The binder, a nanobody, covers two loops of its target, the strands beside them and part of a helix, a surface that mixes hydrophobic patches with acidic side chains. The target is a Chamaesiphon protein, the cytotoxic translational repressor of a toxin-antitoxin stability system. All structures and effects on binding here are computed, not measured.

Target sequence: MQDRIPPIKIYESTSYKKELRKLNKRYRSIERDIKPLIEQLEAGETPGDRIVGNEYPVYKVRVPNSDTRKGKSSGYRVIYYMITLEAVLLTTIYAKSDRGNISNKEVEDIIGEYELEIDDLRENLSERETETIGTDSENIDTLS

Starting nanobody: EVQLVESGGGLVQAGGSLRLSCVASGIDLRRYVMAWYRQPPGNERDWVATILGDNINYADSVKGRFTVSRDNAKNTLYLQMNSLEPEDTATYYCWDRFHKIWGQGTLVTVSS

In silico complex, binder last:
């Protein structure tokens, strides 16, 4: 594909960082276990399943817990939100053994808490969009 | 400067179909979270559907009846509404989540 797509940026919510620290106390390999997911996201992949009924483009992905023998069905769940095609927010993480699921409202609340971080990204991308799309001469349609 | 212009609303009988358009300027629609919302008379805006790239998600109340699509060449977002019911009567809005831009809205009236 084209090399003109900006690099994908991975952001972490406060909830994600907090939950990751808690899990790291119990599962020392958690960051190694998550690394393949981060690499997939940086490559532009959207692993996992979208969360149905959520107004945000959010996904839930299963990550194996190498500190147990139970495999992916009992490992971690990572929730991530596609802010744009080039920006991803790691929204939260939990161990399946600690909770069965997460509500759409909780996910939406976490995203709303980071609105200011999204605003900084928006300002940077808007400046880039203006420079790239600033020649509206091709969009001036004298035939319509 | 981002601008969204909806069109295609009107009066339609129950069971009928209608296609709404949202023409965008100043952005590439594919790269940003776009959504359809609707506001029934006297009520709050309700989420209808969201699209980013090829990912599309629908509210339960419209799933199976409404379809979102995009024409990248025209930078236009569509909402195909089938099997319309009087409860679908609302002003429909196109929303750019990232830039926080609403369109002006287009009124859909579904008669019994």
């Amino acid at each position: 594909m084209q090399d003109r797509i900006p690099p994908i940026k991975i952001y972490e919510s406060t909830s994600y960082k907090k939950e990751l620290r808690k899990l790291n106390k119990r599962y020392r390999s958690i960051e190694r276990d998550i690394k393949p997911l981060i690499e997939q996201l940086e490559a532009g992949e959207t692993p996992g399943d979208r969360i149905v009924g959520n107004e945000y483009p959010v996904y839930k992905v299963r990550v194996p817990n190498s500190d147990t023998r139970k495999g992916k069905s009992s490992g971690y769940r990572v929730i991530y939100y596609m802010i744009t095609l080039e920006a991803v927010l790691l929204t939260t993480i939990y161990a399946k053994s600690d909770r069965g699921n997460i509500s759409n409202k909780e996910v939406e609340d976490i995203i709303g808490e980071y609105e200011l971080e999204i605003d900084d990204l928006r300002e940077n991308l808007s400046e880039r969009e203006t420079e790239t799309i600033g020649t509206d001469s091709e969009n001036i349609d004298t035939l319509s | 400067e981002v601008q969204l212009v909806e069109s295609g609303g009107g009066l339609v009988q129950a069971g009928g179909s209608l296609r709404l358009s949202c023409v965008a300027s100043g952005i590439d629609l594919r790269r940003y979270v776009m959504a359809w919302y609707r506001q029934p008379p006297g009520n709050e805006r309700d989420w209808v559907a969201t699209i980013l790239g090829d990912n599309i998600n629908y509210a339960d109340s419209v799933k199976g009846r409404f379809t979102v699509s995009r024409d990248n060449a025209k930078n236009t977002l569509y909402l195909q509404m089938n099997s319309l019911e009087p409860e679908d009567t609302a002003t429909y809005y196109c929303w750019d989540r990232f830039h926080k831009i609403w369109g002006q809205g287009t009124l859909v009236t579904v008669s019994s």

Numbering runs sequentially along each chain, not by an antibody scheme. Every edit is made in the binder, on the best design so far, called the baseline.

## Trial 1: I56W

Q: I56 in CDR2 only grazes target R50. What does I56W do?

A: It underperforms the starting design in silico and is dropped. No reliable pose emerges, so contacts cannot explain the loss.

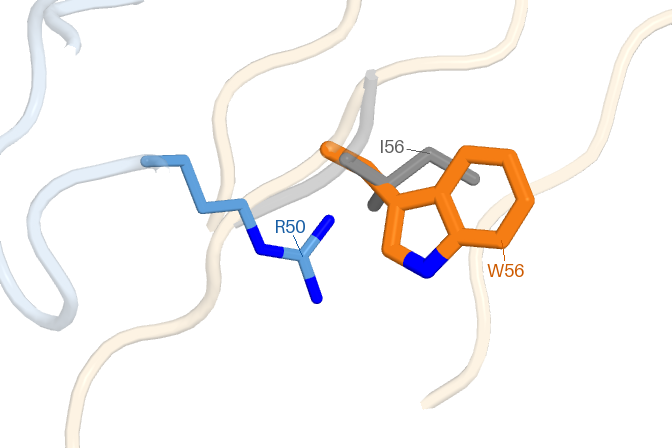
I56W overlaid on the baseline pose near target R50, with the old side chain gray, the new one orange and target residues blue. Only one of the repeated predictions is pictured each time, with dashes for its possible hydrogen bonds; the text counts only contacts that most of the models share.

## Trial 2: N55Y

Q: N55 in CDR2 hydrogen-bonds to target Y59. How does N55Y fare?

A: The edit is predicted to stabilize the complex and enters the baseline. The tyrosine rests against target R50, P57 and Y59 and hydrogen-bonds to the backbone of target Y56. Its ring probably buries more surface than asparagine while still offering a polar group.

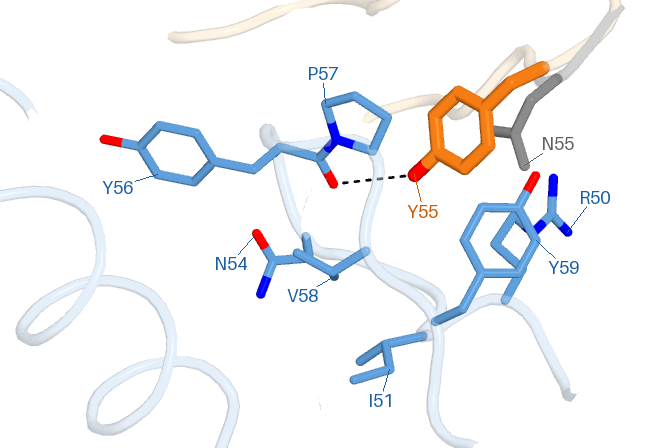
N55Y among target R50, Y56, P57 and Y59.

## Trial 3: T50K and R97H

Q: T50 in CDR2 touches target E55 and hydrogen-bonds to its backbone. R97 in CDR3 forms salt bridges with target E55 and E115 and lies against target Y56. What follows from T50K with R97H?

A: The pair underperforms badly in silico and is discarded, with no dependable pose. Lysine may crowd the threonine's site, and the shorter, mostly neutral histidine may lose the salt bridges, but the two effects cannot be separated.

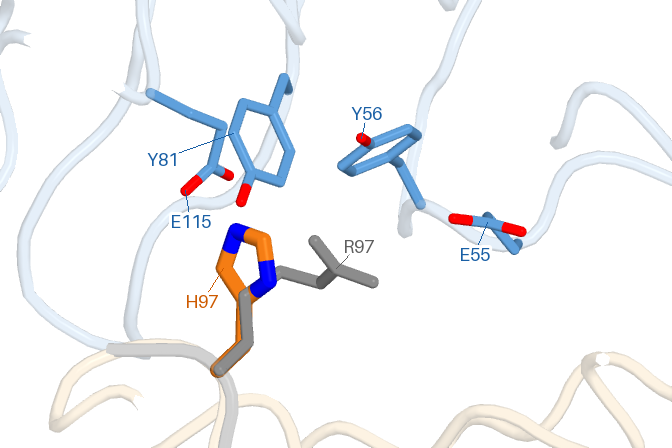
R97H overlaid on the baseline pose with target E55, Y56, Y81 and E115.

## Trial 4: N57D

Q: N57 in CDR2 hydrogen-bonds to the backbone of target N54. Does the similarly sized but charged side chain of N57D matter?

A: It is predicted to stabilize the complex greatly and is carried forward. D57 sits against target V52 and hydrogen-bonds to the backbone of target G53, while binder I56 loses a backbone hydrogen bond to target R50. A carboxylate is a strong acceptor for backbone NH groups, which may suit this target loop.

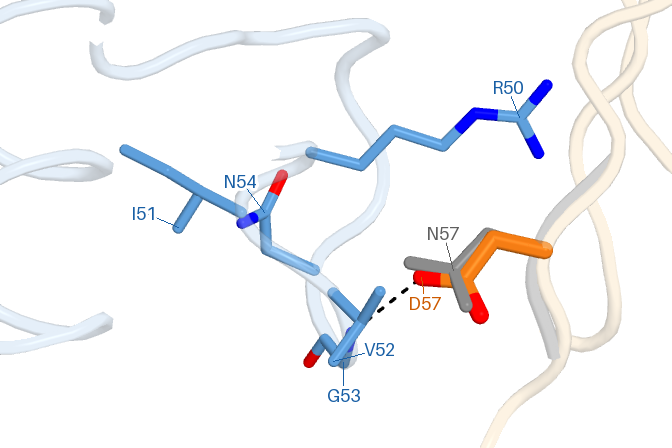
N57D beside target V52, G53 and N54.

## Trial 5: R30Y

Q: R30 in CDR1 has only glancing contact with target L85. What comes of R30Y?

A: The variant roughly matches the baseline in silico and is not kept. Y30 leans on target L85, and binder I56 regains its backbone hydrogen bond to target R50, but these contacts bring no evident benefit.

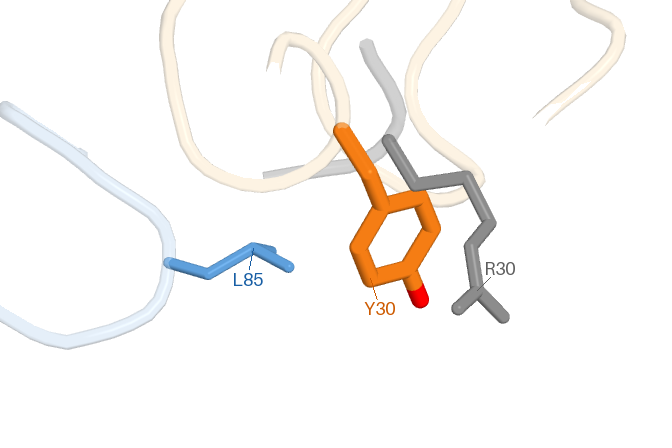
R30Y next to target L85.

## Trial 6: D57M and F98D

Q: D57 meets target V52 and G53, while F98 in CDR3 nestles against target I83, T84 and R122. How do D57M and F98D perform together?

A: They are predicted to destabilize the complex severely, so the baseline stands. The variant cannot be placed with confidence. Losing the aspartate's hydrogen bond could be responsible, as could putting a charge where an aromatic ring lay.

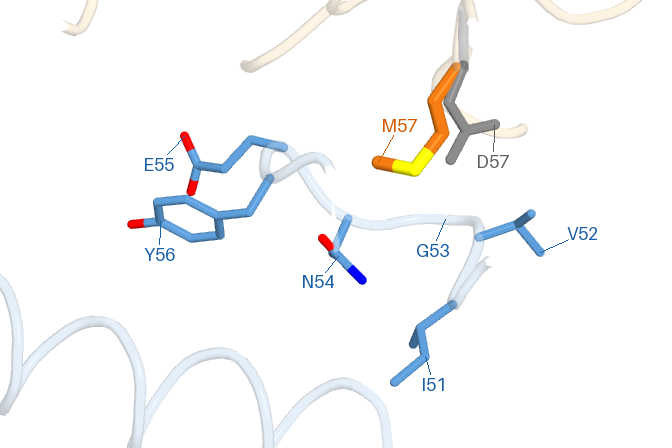
D57M overlaid on the baseline pose near target V52, G53 and N54.

## Trial 7: K100Y

Q: K100 in CDR3 forms a salt bridge with target D119. What is the effect of K100Y?

A: It underperforms by a wide margin in silico and is set aside. Y100 hydrogen-bonds to target E115 and touches target R122. Binder R97 gains a hydrogen bond to target Y56 but loses its salt bridge with target E55. The new contacts apparently cannot replace charge pairing on this acidic surface.

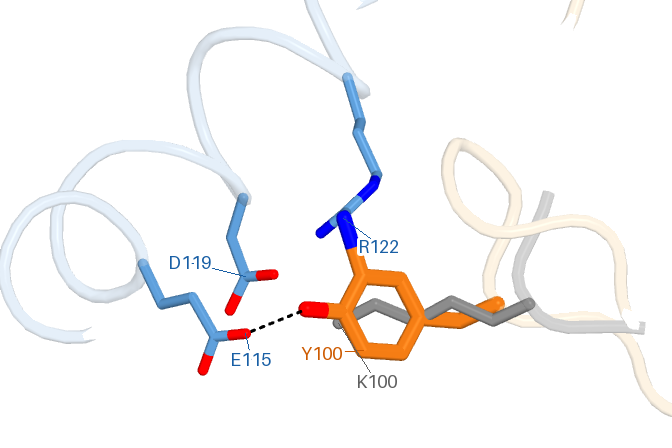
K100Y with target E115, D119 and R122.

## Trial 8: F98Q

Q: F98 lies against target I83, T84 and R122. What happens with F98Q?

A: A large destabilization of the complex is predicted, and F98 stays. No trustworthy pose is found, but a flexible, polar glutamine is probably a poor substitute for the ring's broad nonpolar face.

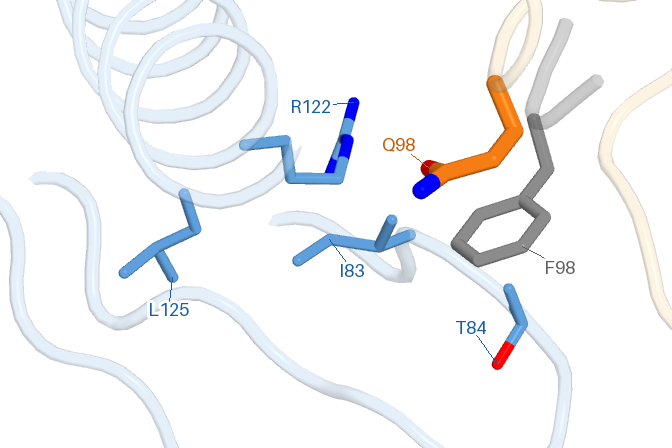
F98Q with target I83, T84, R122 and L125.

## Trial 9: R30Y and R31Y

Q: In CDR1, R30 brushes target L85, while R31 has a backbone-to-backbone hydrogen bond with that leucine and a salt bridge with target E86. What do R30Y and R31Y do together?

A: The pair outperforms the baseline in silico, and both edits are kept. Both rings contact target L85, and Y31 retains the backbone bond while resting against target E86. Since R30Y alone makes little difference, the gain likely comes from Y31 or from the two rings jointly covering the leucine.

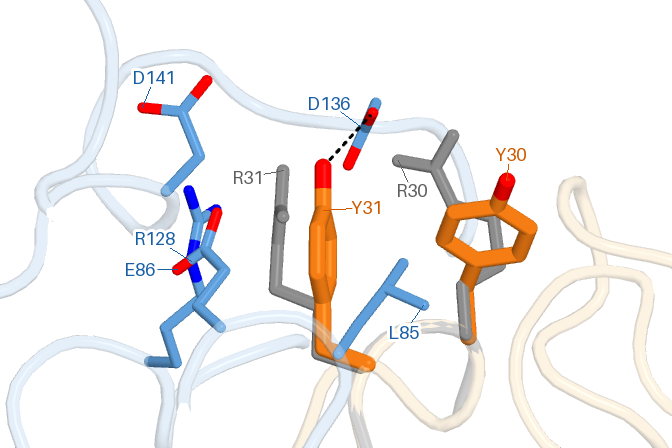
R30Y and R31Y near target L85 and E86, with the old binder overlaid on the new pose.

## Trial 10: I27K

Q: I27 in CDR1 makes no consistent contact with the target. How does I27K turn out?

A: It is predicted to destabilize the complex and is dropped. K27 finds no lasting partner either, and the pose shifts. The effect may be indirect, perhaps through the isoleucine's support of the CDR1 loop.

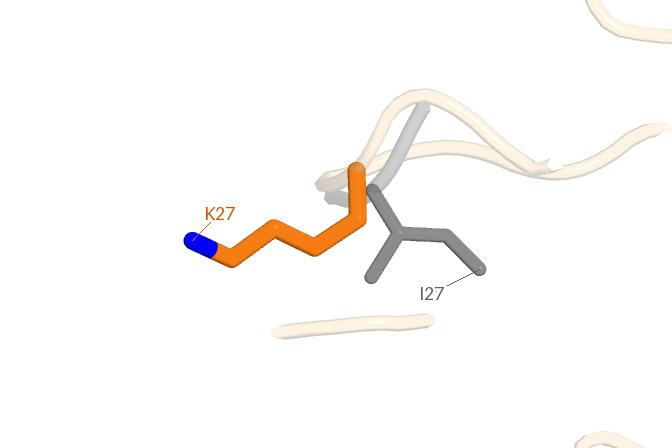
I27K, with the old binder overlaid on the new pose and no target residue near enough to draw.

## Trial 11: R97L

Q: R97 pairs with target E55 and E115 and lies along target Y56. What does R97L change?

A: The variant underperforms in silico, so R97 remains. Leucine still touches target Y56, and binder T50 gains packing against target E55, but both salt bridges disappear. The arginine's charge therefore seems to matter.

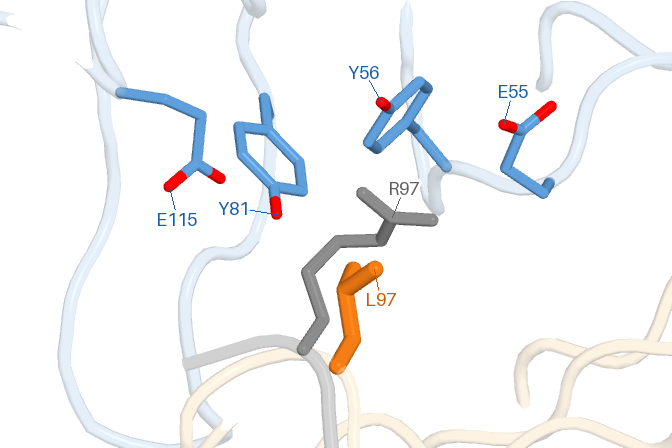
R97L among target E55, Y56, Y81 and E115.

## Trial 12: T50F and I56Y

Q: T50 hydrogen-bonds to the backbone of target E55, and I56 just reaches target R50. How do T50F and I56Y fare?

A: Together they are predicted to destabilize the complex, and neither is kept. In a shifted pose, F50 contacts target R50, E55, Y56 and P57, while binder Y56 has no stable target partner. Binder Y55 trades its contacts with target R50, Y56 and P57 for target T46, M82 and L85. The phenylalanine may displace Y55, though neither edit is tested alone.

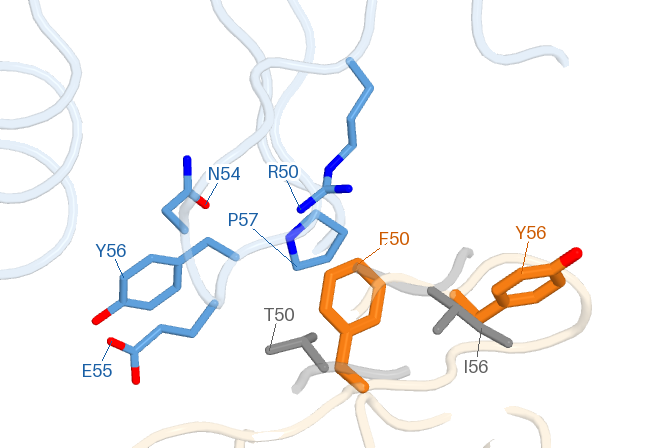
T50F and I56Y with target R50, E55, Y56 and P57.

## Trial 13: Y31T

Q: Y31 covers target L85 and E86 and shares a backbone hydrogen bond with the leucine. What results from Y31T?

A: It underperforms the baseline in silico and is rejected. Threonine keeps the backbone bond and the contact with target E86 but no longer packs against target L85, suggesting that the ring's reach over the leucine is useful.

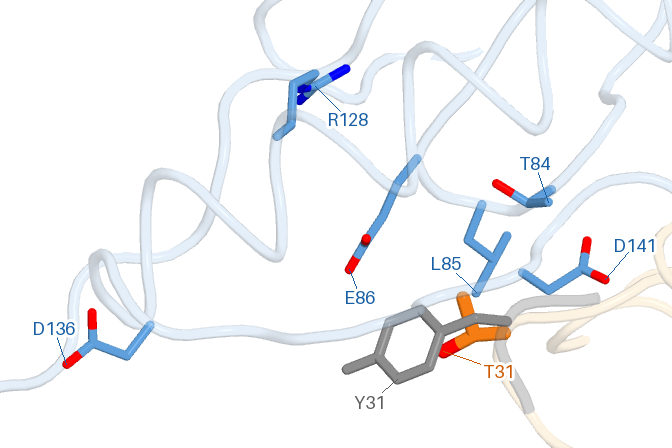
Y31T beside target T84, L85 and E86.

## Trial 14: G53T

Q: Binder G53 in CDR2 scarcely meets target L85. What does adding a side chain through G53T do?

A: Predicted stability is essentially unchanged, and the baseline stands. T53 contacts target L85 and binder Y37 gains packing against target E55, but binder L52 loses touch with target P57. These changes may cancel out.

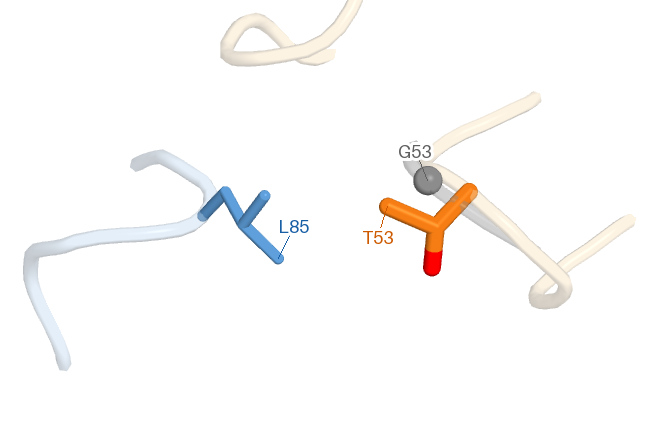
G53T near target L85, with the old binder overlaid on the new pose.

## Trial 15: Y31R and G53M

Q: Y31 rests on target L85 and E86, and binder G53 skims the same leucine. What happens when Y31R is combined with G53M?

A: In silico the combination underperforms heavily, and it is discarded. R31 keeps its backbone bond and packing with target L85 and restores the salt bridge with target E86. M53 also meets target L85, while binder L52 loses that contact. Removing the ring and crowding out L52 could both contribute.

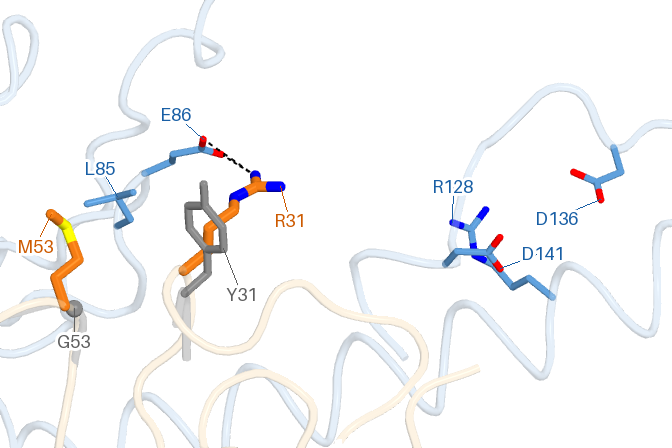
Y31R and G53M near target L85 and E86.

## Trial 16: L52K

Q: L52 in CDR2 sits among target P57, M82, T84 and L85. How does L52K perform?

A: It is predicted to destabilize the complex sharply, so L52 is retained. There is no reliable pose, but burying a charge in this largely hydrophobic patch is a plausible cause.

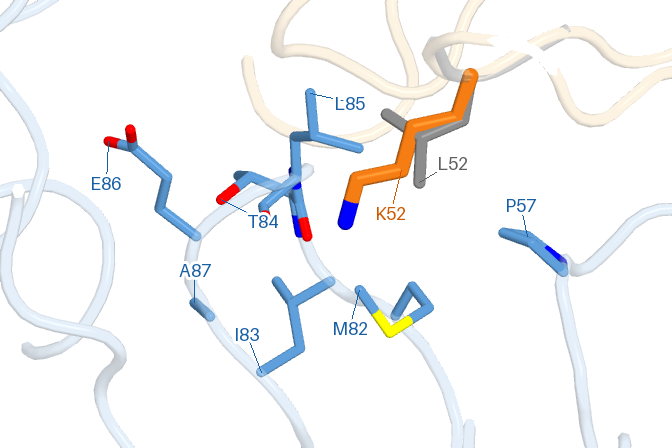
L52K overlaid on the baseline pose among target P57, M82, T84 and L85.

## The final design

The best design carries R30Y, R31Y, N55Y and N57D. It far outperforms the starting nanobody in silico, and its interface is predicted with confidence.

Final sequence: EVQLVESGGGLVQAGGSLRLSCVASGIDLYYYVMAWYRQPPGNERDWVATILGDYIDYADSVKGRFTVSRDNAKNTLYLQMNSLEPEDTATYYCWDRFHKIWGQGTLVTVSS

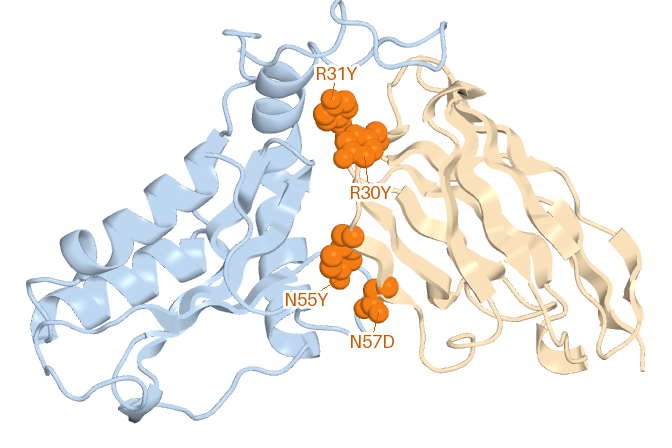
The whole final complex, with the target pale blue, the binder pale orange and the side chains changed by R30Y, R31Y, N55Y and N57D as orange spheres.

## What this target wants

The predictions favor nonpolar cover for the target stretch from M82 to L85, supplied by the binder's leucine at 52, phenylalanine at 98 and tyrosine at 31. Tyrosine at 30 accompanies these but shows no benefit alone.

Along the target segment from R50 to Y59, they favor side chains that can hydrogen-bond to its backbone: tyrosine at binder position 55, aspartate at 57 and probably the small threonine at 50, which is only varied in pairs. Facing target E55, E115 and D119, they favor the positive charges of binder R97 and K100.

The predictions argue against removing those charges, putting polar or charged side chains at binder positions 52 and 98, placing lysine at 27, or adding a bulky ring at 56. Extra contacts alone are a poor guide, especially when they cost a neighboring residue its own.